# Reading the interface between a nanobody and YoeB

The target is the bacterial endoribonuclease YoeB: MRLVFEDQGWEDYTSWLKNDRKMLARINRLIEDVKRDPFTGIGKPEPLKYHLPGVWSRRIDDEHRLVYLVTDKEVVILAARYHY

The starting binder is a nanobody: EVQLVESGGGVVQPGGSLRLSCAASGFTFSKSAMYWYRQAAGIERELIASINRAGSTSYVKSVKGRFTISRDNSENTMYLQMNSLRAEDTGLYYCAKLGRRKGPGPGPGVRFYFYWGQGTLVTVSS

Modelled complex:
């Protein structure tokens, strides 16, 4: 599946480069696992159901979530910072 | 402020075609990804097609090859061309835009939600 960043997702992702490379490494592991299987794996994947159909969340840590939309060809990263 | 208005739904025979439109206002259309969802009776809304700001498109398997999403940034309008329609395509069709705002708590979090139109009904029957 192709990996696509929406503007907020890209801003979040790159924000970790300056200040927290360990966090970026965690996010990279999550993204690779999402590409393997968007619906099961590390980070306790959960659908965001009624308000955001097709959108999923995985835990980066207690404060931060990876939020992504899944299509037949793409995983679209919507956010990679803060709690949804 | 954000408004999405779908049109073009109707009754059509199996194998027929329809073209849906989504007129958008209240945001910078050219900078936003846009989505089509549909909802059959008794089923949750499902994503069927997306188009990003660069015009790259994506589809679910059940409509790929039959439906074409497109956009006209000069008219702030997204389209869904539906060909080879089947009975299972019957439902309400919604256009959608992803929105963000600060979450309700004191933290710095961002809450995502879709803006939806009212939906346009497509009925495929003989």
């Amino acid at each position: 599946m192709r990996l696509v960043f929406e503007d907020q997702g890209w801003e979040d992702y790159t924000s970790w480069l300056k200040n927290d490379r360990k966090m970026l490494a965690r996010i990279n592991r999550l993204i690779e696992d999402v590409k393997r299987d968007p619906f099961t794996g590390i980070g306790k994947p959960e659908p965001l159901k009624y308000h955001l159909p097709g959108v999923w969340s995985r835990r980066i840590d207690d404060e931060h979530r990876l939020v992504y939309l899944v299509t037949d060809k793409e995983v679209v990263i919507l956010a990679a910072r803060y709690h949804y | 402020e954000v408004q999405l208005v779908e049109s073009g739904g109707g009754v059509v025979q199996p194998g027929g075609s329809l073209r849906l439109s989504c007129a958008a206002s209240g945001f910078t259309f050219s900078k936003s990804a846009m989505y089509w969802y549909r909802q059959a009776a008794g089923i949750e809304r499902e994503l069927i097609a997306s188009i990003n700001r660069a015009g790259s498109t994506s589809y679910v398997k059940s409509v790929k090859g039959r439906f074409t999403i497109s956009r006209d940034n000069s008219e702030n309008t997204m389209y869904l061309q539906m060909n080879s329609l089947r009975a299972e395509d019957t439902g309400l069709y919604y256009c959608a835009k992803l929105g963000r705002r600060k979450g309700p708590g004191p933290g710095p979090g961002v809450r995502f939600y879709f803006y939806w139109g009212q939906g346009t009904l497509v009925t495929v029957s003989s």

Numbering runs sequentially along each chain, without an antibody scheme. All structures and outcomes here are computed predictions, untested by experiment.

The site on YoeB has a hydrophobic centre that includes Leu52, Pro53, Val67, Leu69 and Leu78. Around it lie an acidic stretch (Glu6, Asp7, Asp12), a polar turn (Thr71 to Glu74) and an aromatic tail (Tyr82, His83, Tyr84). The nanobody meets this surface with its three binding loops, CDR1 to CDR3, and part of its framework.

## The aromatic tail and acidic stretch

What happens if the binder swaps tyrosine 35 to leucine, serine 58 to glycine and phenylalanine 112 to tyrosine?

Result: The variant is predicted to bind better and becomes the best design so far. The pose shifts, and Tyr112 in CDR3 gains hydrogen bonds to the target's backbone at Arg81, Tyr82 and His83. Leu35 reaches target Leu52, while Gly58 gives up a hydrogen bond to target Thr71. Tyrosine's hydroxyl plausibly suits the tail's backbone, but no swap is isolated.

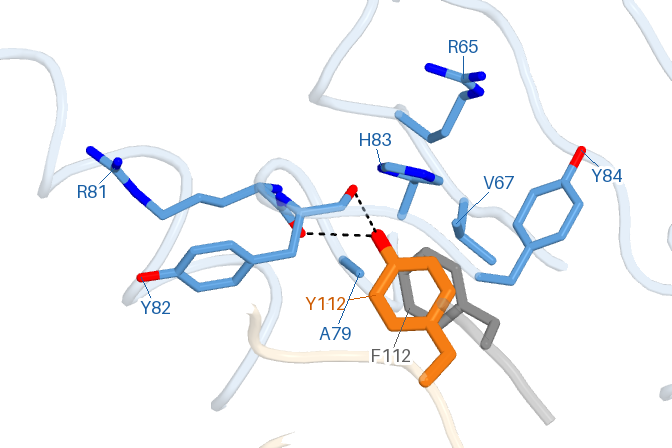
Phenylalanine 112 to tyrosine near target Arg81 to Tyr84, with the old binder laid onto the new pose, the old side chain gray, the new one orange and target residues blue. Each close-up shows one of several predicted models, with close polar atoms joined by dashes; the text follows the consensus of the predictions, so the two can differ.

How about lysine 31 to arginine, arginine 53 to serine and arginine 111 to leucine?

Result: Predicted affinity is lower, and the swaps are dropped. Arg31 gains a salt bridge to target Asp7, but Ser53 loses one. Leu111 rests on target Tyr84 instead of His83, and neighbouring Tyr112 lets go of target Tyr82, which may be part of the cost.

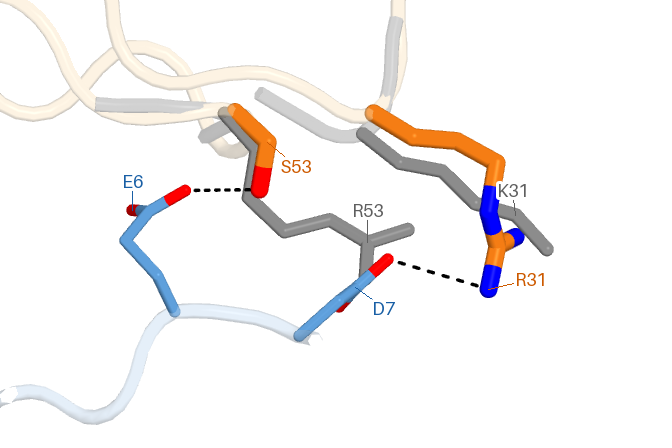
Arginine 53 to serine and lysine 31 to arginine beside target Glu6 and Asp7.

What follows from leucine 35 to proline, glycine 58 to arginine and tyrosine 112 to tryptophan?

Result: The set is predicted to be tolerated, with no clear gain, and is not kept. Arg58 forms salt bridges with target Glu6 and Glu74. Pro35 loses the hydrophobic contacts, and Trp112 covers the tail without bonding to target Tyr82. Gains and losses may cancel.

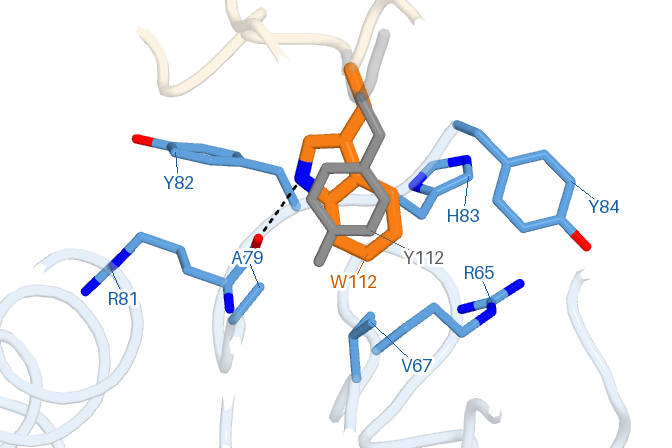
Tyrosine 112 to tryptophan among target Arg65, Val67 and Arg81 to Tyr84.

## The hydrophobic centre and its rim

What does serine 50 to leucine do alone in CDR2?

Result: It is predicted to be damaging, so serine stays. The leucine leans on target Thr71, which serine only brushed, but binder Leu35 and Tyr37 lose target Leu52. Extra bulk here may disturb packing at the centre.

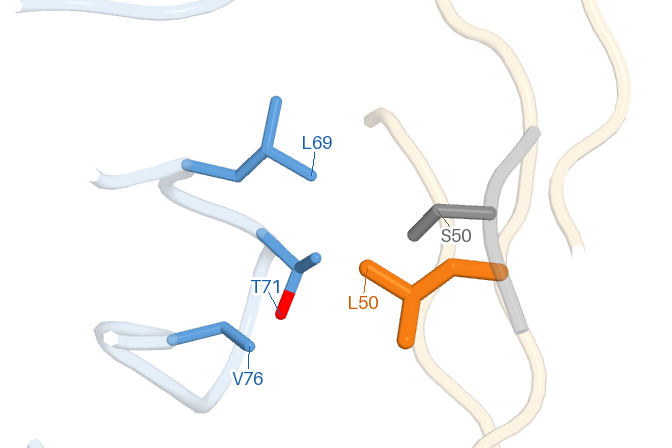
Serine 50 to leucine near target Leu69, Thr71 and Val76.

And valine 110 to proline, alone in CDR3?

Result: Predicted binding is about unchanged, and valine remains. Either side chain lies against target Tyr82, although binder Tyr112 loses its backbone hydrogen bond with target His83.

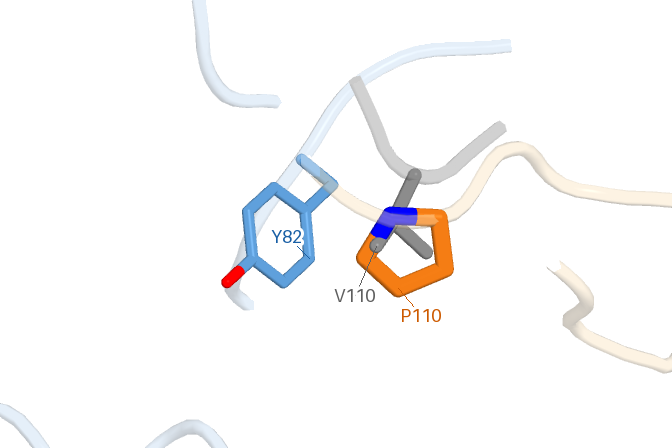
Valine 110 to proline beside target Tyr82.

What if valine 110 to proline comes with lysine 31 to arginine and alanine 33 to leucine?

Result: The combination is predicted to be advantageous and is carried forward. In CDR1, Arg31 turns a simple contact with target Asp7 into a salt bridge, and Leu33 sets a larger side chain against target Glu6. Pro110 now meets target His51. Since proline alone was neutral, the CDR1 swaps probably contribute.

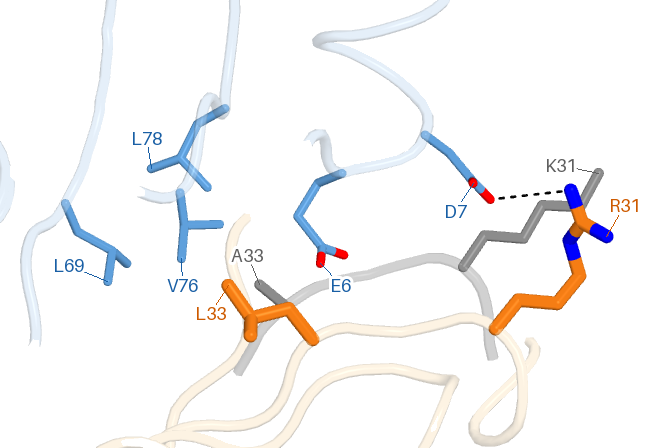
Alanine 33 to leucine and lysine 31 to arginine with target Glu6, Asp7, Leu69 and Leu78.

## The polar turn, tail and surface between

How does the binder take leucine 33 to serine, glycine 58 to serine and tyrosine 112 to phenylalanine?

Result: It is predicted to bind far worse, and none is kept. Ser33 and Ser58 hydrogen bond to target Glu6 and Thr71, respectively. However, Phe112 loses target His51 and Tyr84, and binder Arg111 loosens its hold on the tail. The new polar contacts apparently cannot compensate.

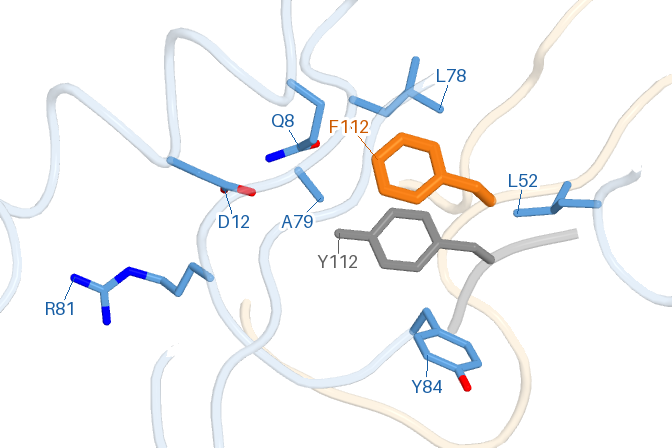
Tyrosine 112 to phenylalanine near target Leu52, Ala79, Arg81 and Tyr84.

What of glycine 58 to asparagine, arginine 100 to asparagine and tyrosine 113 to isoleucine?

Result: Predicted affinity falls, and the variant is set aside. In a shifted pose, Asn58 bonds to the target's turn, but binder Tyr59 and Lys64 lose contacts with target Asp72. Uncharged Asn100 forfeits the salt bridge to target Asp12. Binder position 113 remains peripheral.

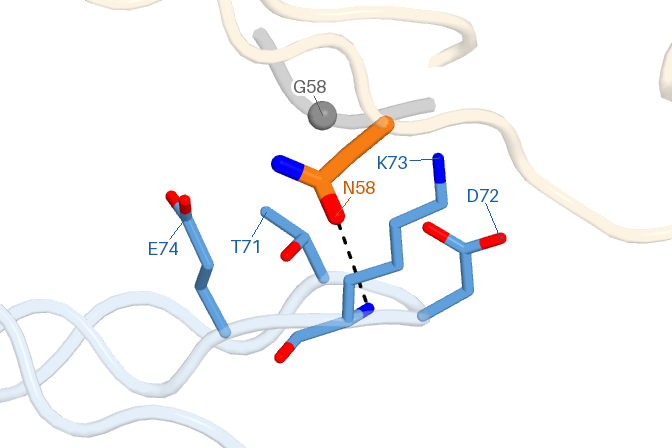
Glycine 58 to asparagine beside target Thr71 to Glu74.

Where do arginine 53 to serine, glycine 99 to serine and arginine 111 to methionine lead?

Result: They are predicted to be damaging and are discarded. Ser53 loses the salt bridge to target Asp7, and Ser99, like glycine, makes no lasting contact. Arg111 lay along the target's tail and bonded to the His83 backbone there; methionine, with no side-chain donor, only grazes target Tyr84.

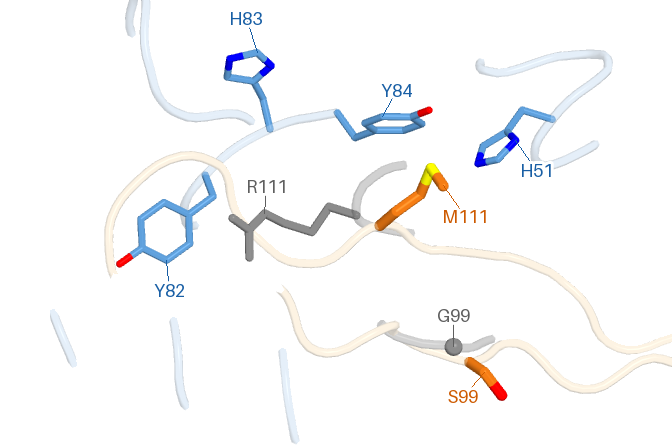
Arginine 111 to methionine and glycine 99 to serine with target His51 and Tyr82 to Tyr84.

What happens with leucine 35 to tyrosine alone?

Result: Predicted affinity is far lower, so leucine stays. Tyrosine presses on target Leu69, which leucine hardly reaches, and no other contact changes. The contacts do not explain the drop, though the ring may be too large here.

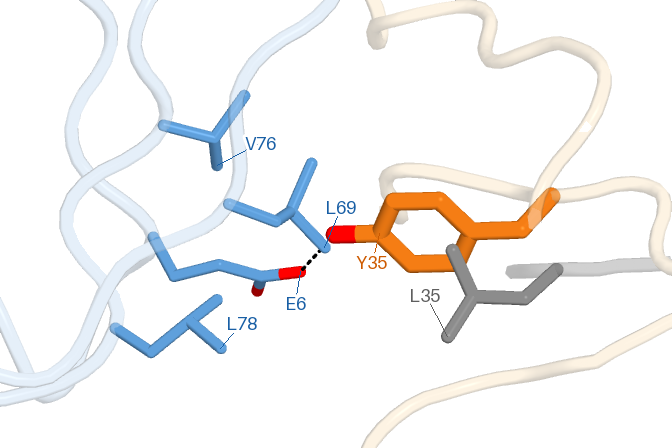
Leucine 35 to tyrosine near target Glu6, Leu69, Val76 and Leu78.

How do glycine 58 to histidine, arginine 111 to threonine and tyrosine 113 to phenylalanine fare?

Result: This variant is predicted to bind worse and is dropped. His58 hydrogen bonds to target Glu74, but binder Tyr59 and Lys64 again lose contacts with target Asp72. Thr111 leaves the tail, while Phe113 stays marginal. Either set of losses could matter.

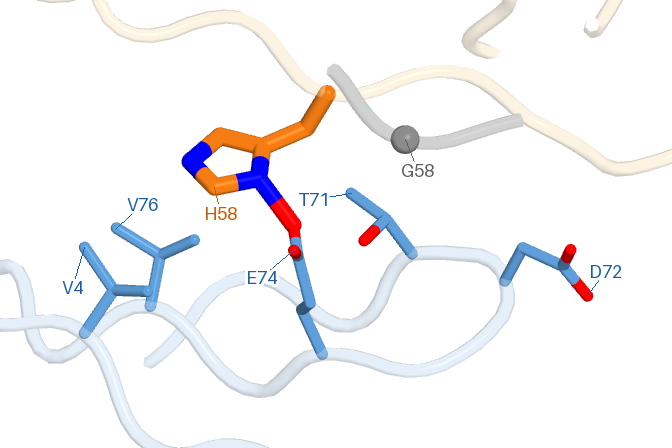
Glycine 58 to histidine near target Thr71, Asp72 and Glu74.

What would you expect from leucine 33 to lysine, arginine 111 to tryptophan and tyrosine 113 to tryptophan?

Result: The set is predicted to be very damaging, and the best design so far stands. Lys33 pairs with target Glu74, but the pose shifts and Arg31 loses its salt bridge to target Asp7. Neither tryptophan settles on the target, so Arg111's tail contacts go unreplaced.

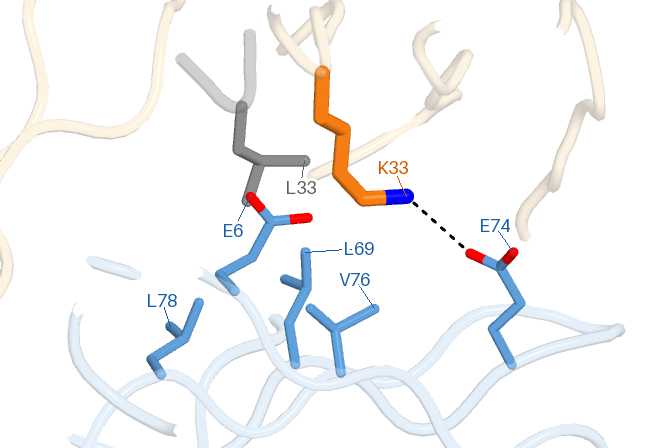
Leucine 33 to lysine among target Glu6, Glu74 and Val76.

## The acidic stretch and the loops around the centre

What comes of arginine 31 to lysine, proline 110 to histidine and tyrosine 113 to leucine?

Result: Binding is predicted to be worse, and nothing is carried forward. Despite its positive charge, Lys31 does not hold target Asp7, perhaps because arginine's longer reach matters. His110 loses target His51, and binder Arg111 loses part of its tail contact. Leu113, like tyrosine, only skims target Leu52.

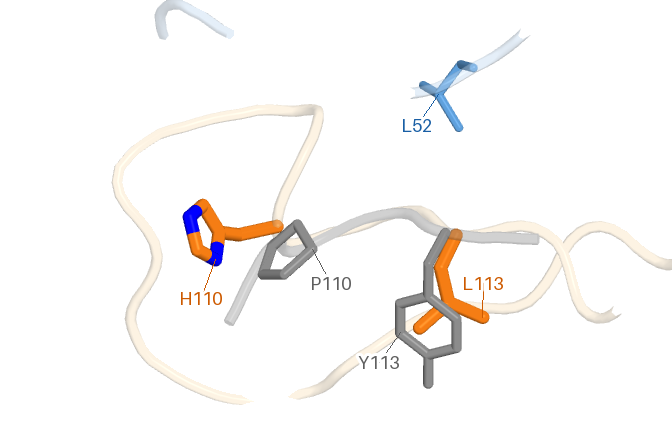
Proline 110 to histidine and tyrosine 113 to leucine with target Leu52, the old binder laid onto the new pose.

And arginine 53 to serine with leucine 98 to isoleucine and proline 106 to glycine?

Result: Predicted affinity is higher, making this the best design so far. The pose shifts, and Ser53 trades the salt bridge with target Asp7 for hydrogen bonds to target Glu6, which the backbone of binder Leu33 also engages. Ile98 contacts target Leu52 in place of Leu78; position 106 stays out of contact. Both earlier Ser53 variants also removed Arg111, which may explain their different outcome.

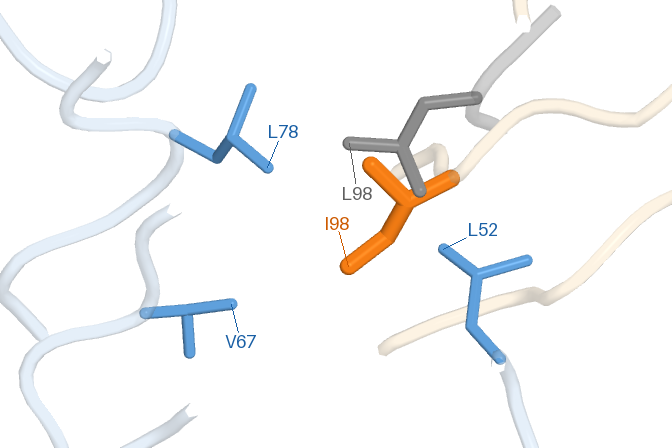
Leucine 98 to isoleucine near target Leu52, Val67 and Leu78.

What does alanine 54 to glycine do in the binder's CDR2?

Result: The swap is predicted to be advantageous and is kept. Neither residue touches the target consistently, so contacts offer no explanation. Glycine may let the loop adopt a more comfortable backbone shape.

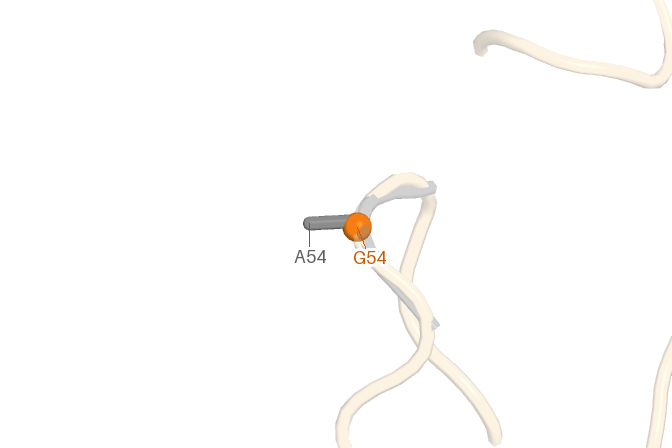
Alanine 54 to glycine, with no target residue near enough to draw.

How about serine 32 to arginine, serine 53 to threonine and glycine 58 to serine?

Result: Predicted affinity drops sharply, and the swaps are rejected. Thr53 loses the hydrogen bonds to target Glu6, possibly through crowding by its extra methyl group. Arg32 only brushes the acidic stretch. Ser58 meets target Thr71, while binder Thr57 loses a hydrogen bond to target Lys73.

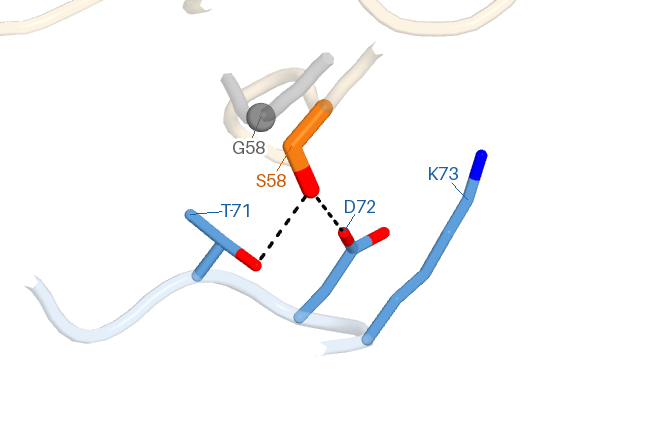
Glycine 58 to serine beside target Thr71, Asp72 and Lys73.

## The surface under CDR3

What is the effect of alanine 96 to valine, arginine 100 to proline and glycine 109 to isoleucine?

Result: The variant is predicted to bind much worse and is not kept. Arg100 touched target Gln8 and Tyr82, paired with target Asp12 and bonded to the backbone of target Arg81. Proline retains only a glancing contact with that glutamine, a likely source of the loss. Neither Val96 nor Ile109 finds a stable partner.

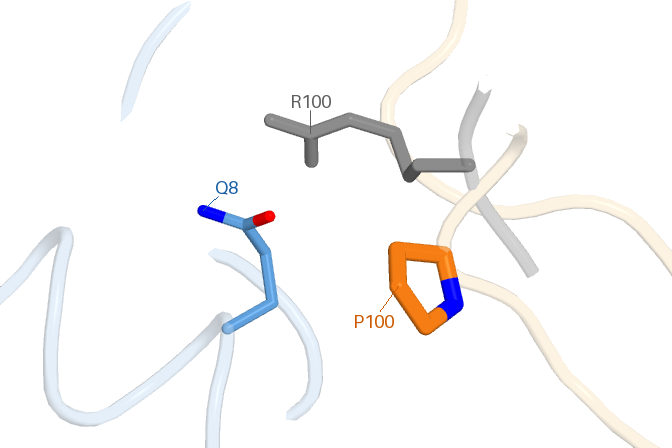
Arginine 100 to proline near target Gln8, the old binder laid onto the new pose.

What about glycine 58 to serine, isoleucine 98 to leucine and tyrosine 112 to phenylalanine?

Result: Together they are predicted to be damaging, and are dropped. Leu98 settles against target Leu78, which isoleucine now scarcely touches. Phe112 still covers the tail and gains a backbone bond with target His83, but lacks tyrosine's bond to target Arg81. Ser58 meets target Thr71, and binder Thr57 again loses a bond to target Lys73.

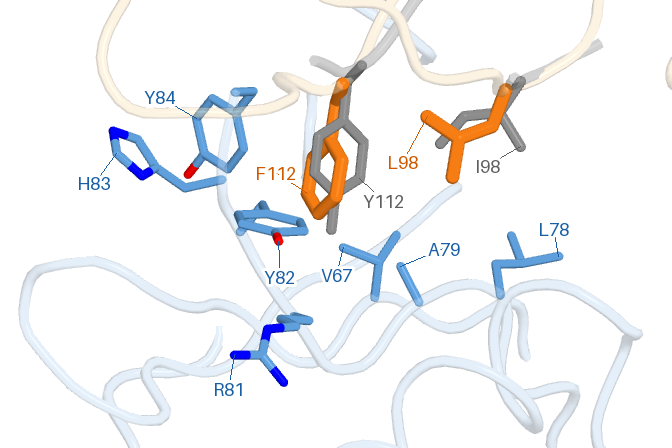
Tyrosine 112 to phenylalanine and isoleucine 98 to leucine with target Val67, Leu78 and Arg81 to Tyr84.

## What YoeB wants from a binder

The overall best design, predicted to bind far better than the start, is: EVQLVESGGGVVQPGGSLRLSCAASGFTFSRSLMLWYRQAAGIERELIASINSGGSTGYVKSVKGRFTISRDNSENTMYLQMNSLRAEDTGLYYCAKIGRRKGPGGGPGPRYYFYWGQGTLVTVSS

Its retained changes are Arg31, Leu33, Leu35, Ser53, Gly54, Gly58, Ile98, Gly106, Pro110 and Tyr112.

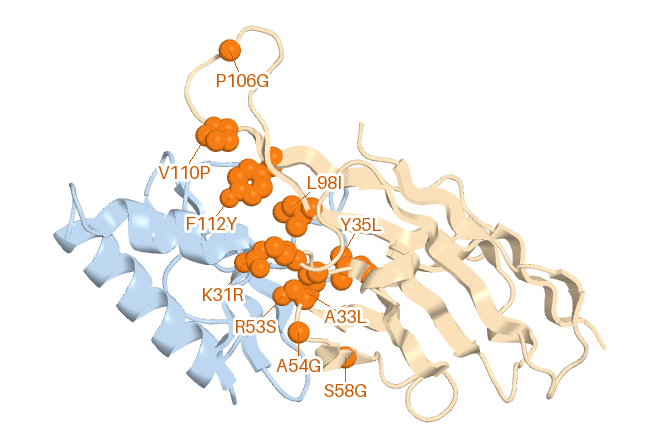
The final complex, with the target pale blue, the binder pale orange and side chains that differ from the start as orange spheres.

At the tail, the predictions favor an aromatic ring that can also hydrogen bond to backbone, as binder Tyr112 does. At the acidic stretch they favor well-placed arginines and a small donor: Arg31 for target Asp7, Arg100 for target Asp12 and Ser53 for target Glu6. These preferences are inferred from grouped swaps.

Over the centre, they favor aliphatic Leu33 and Leu35, with the binder's aromatic Tyr37, Phe114 and Trp116 gathered on target Leu52. In CDR2 they favor glycine at 54 and probably at 58, leaving binder Asn52, Ser56 and Thr57 to hydrogen bond to the polar turn.

Single swaps argue against tyrosine at binder position 35 and leucine at 50. Grouped swaps caution against serine at 58, phenylalanine at 112 and removing Arg100 or Arg111, although Arg111 is not among the final design's main contacts. Above all, the predictions discourage buying a new contact at the expense of those that hold the tail and the acidic stretch.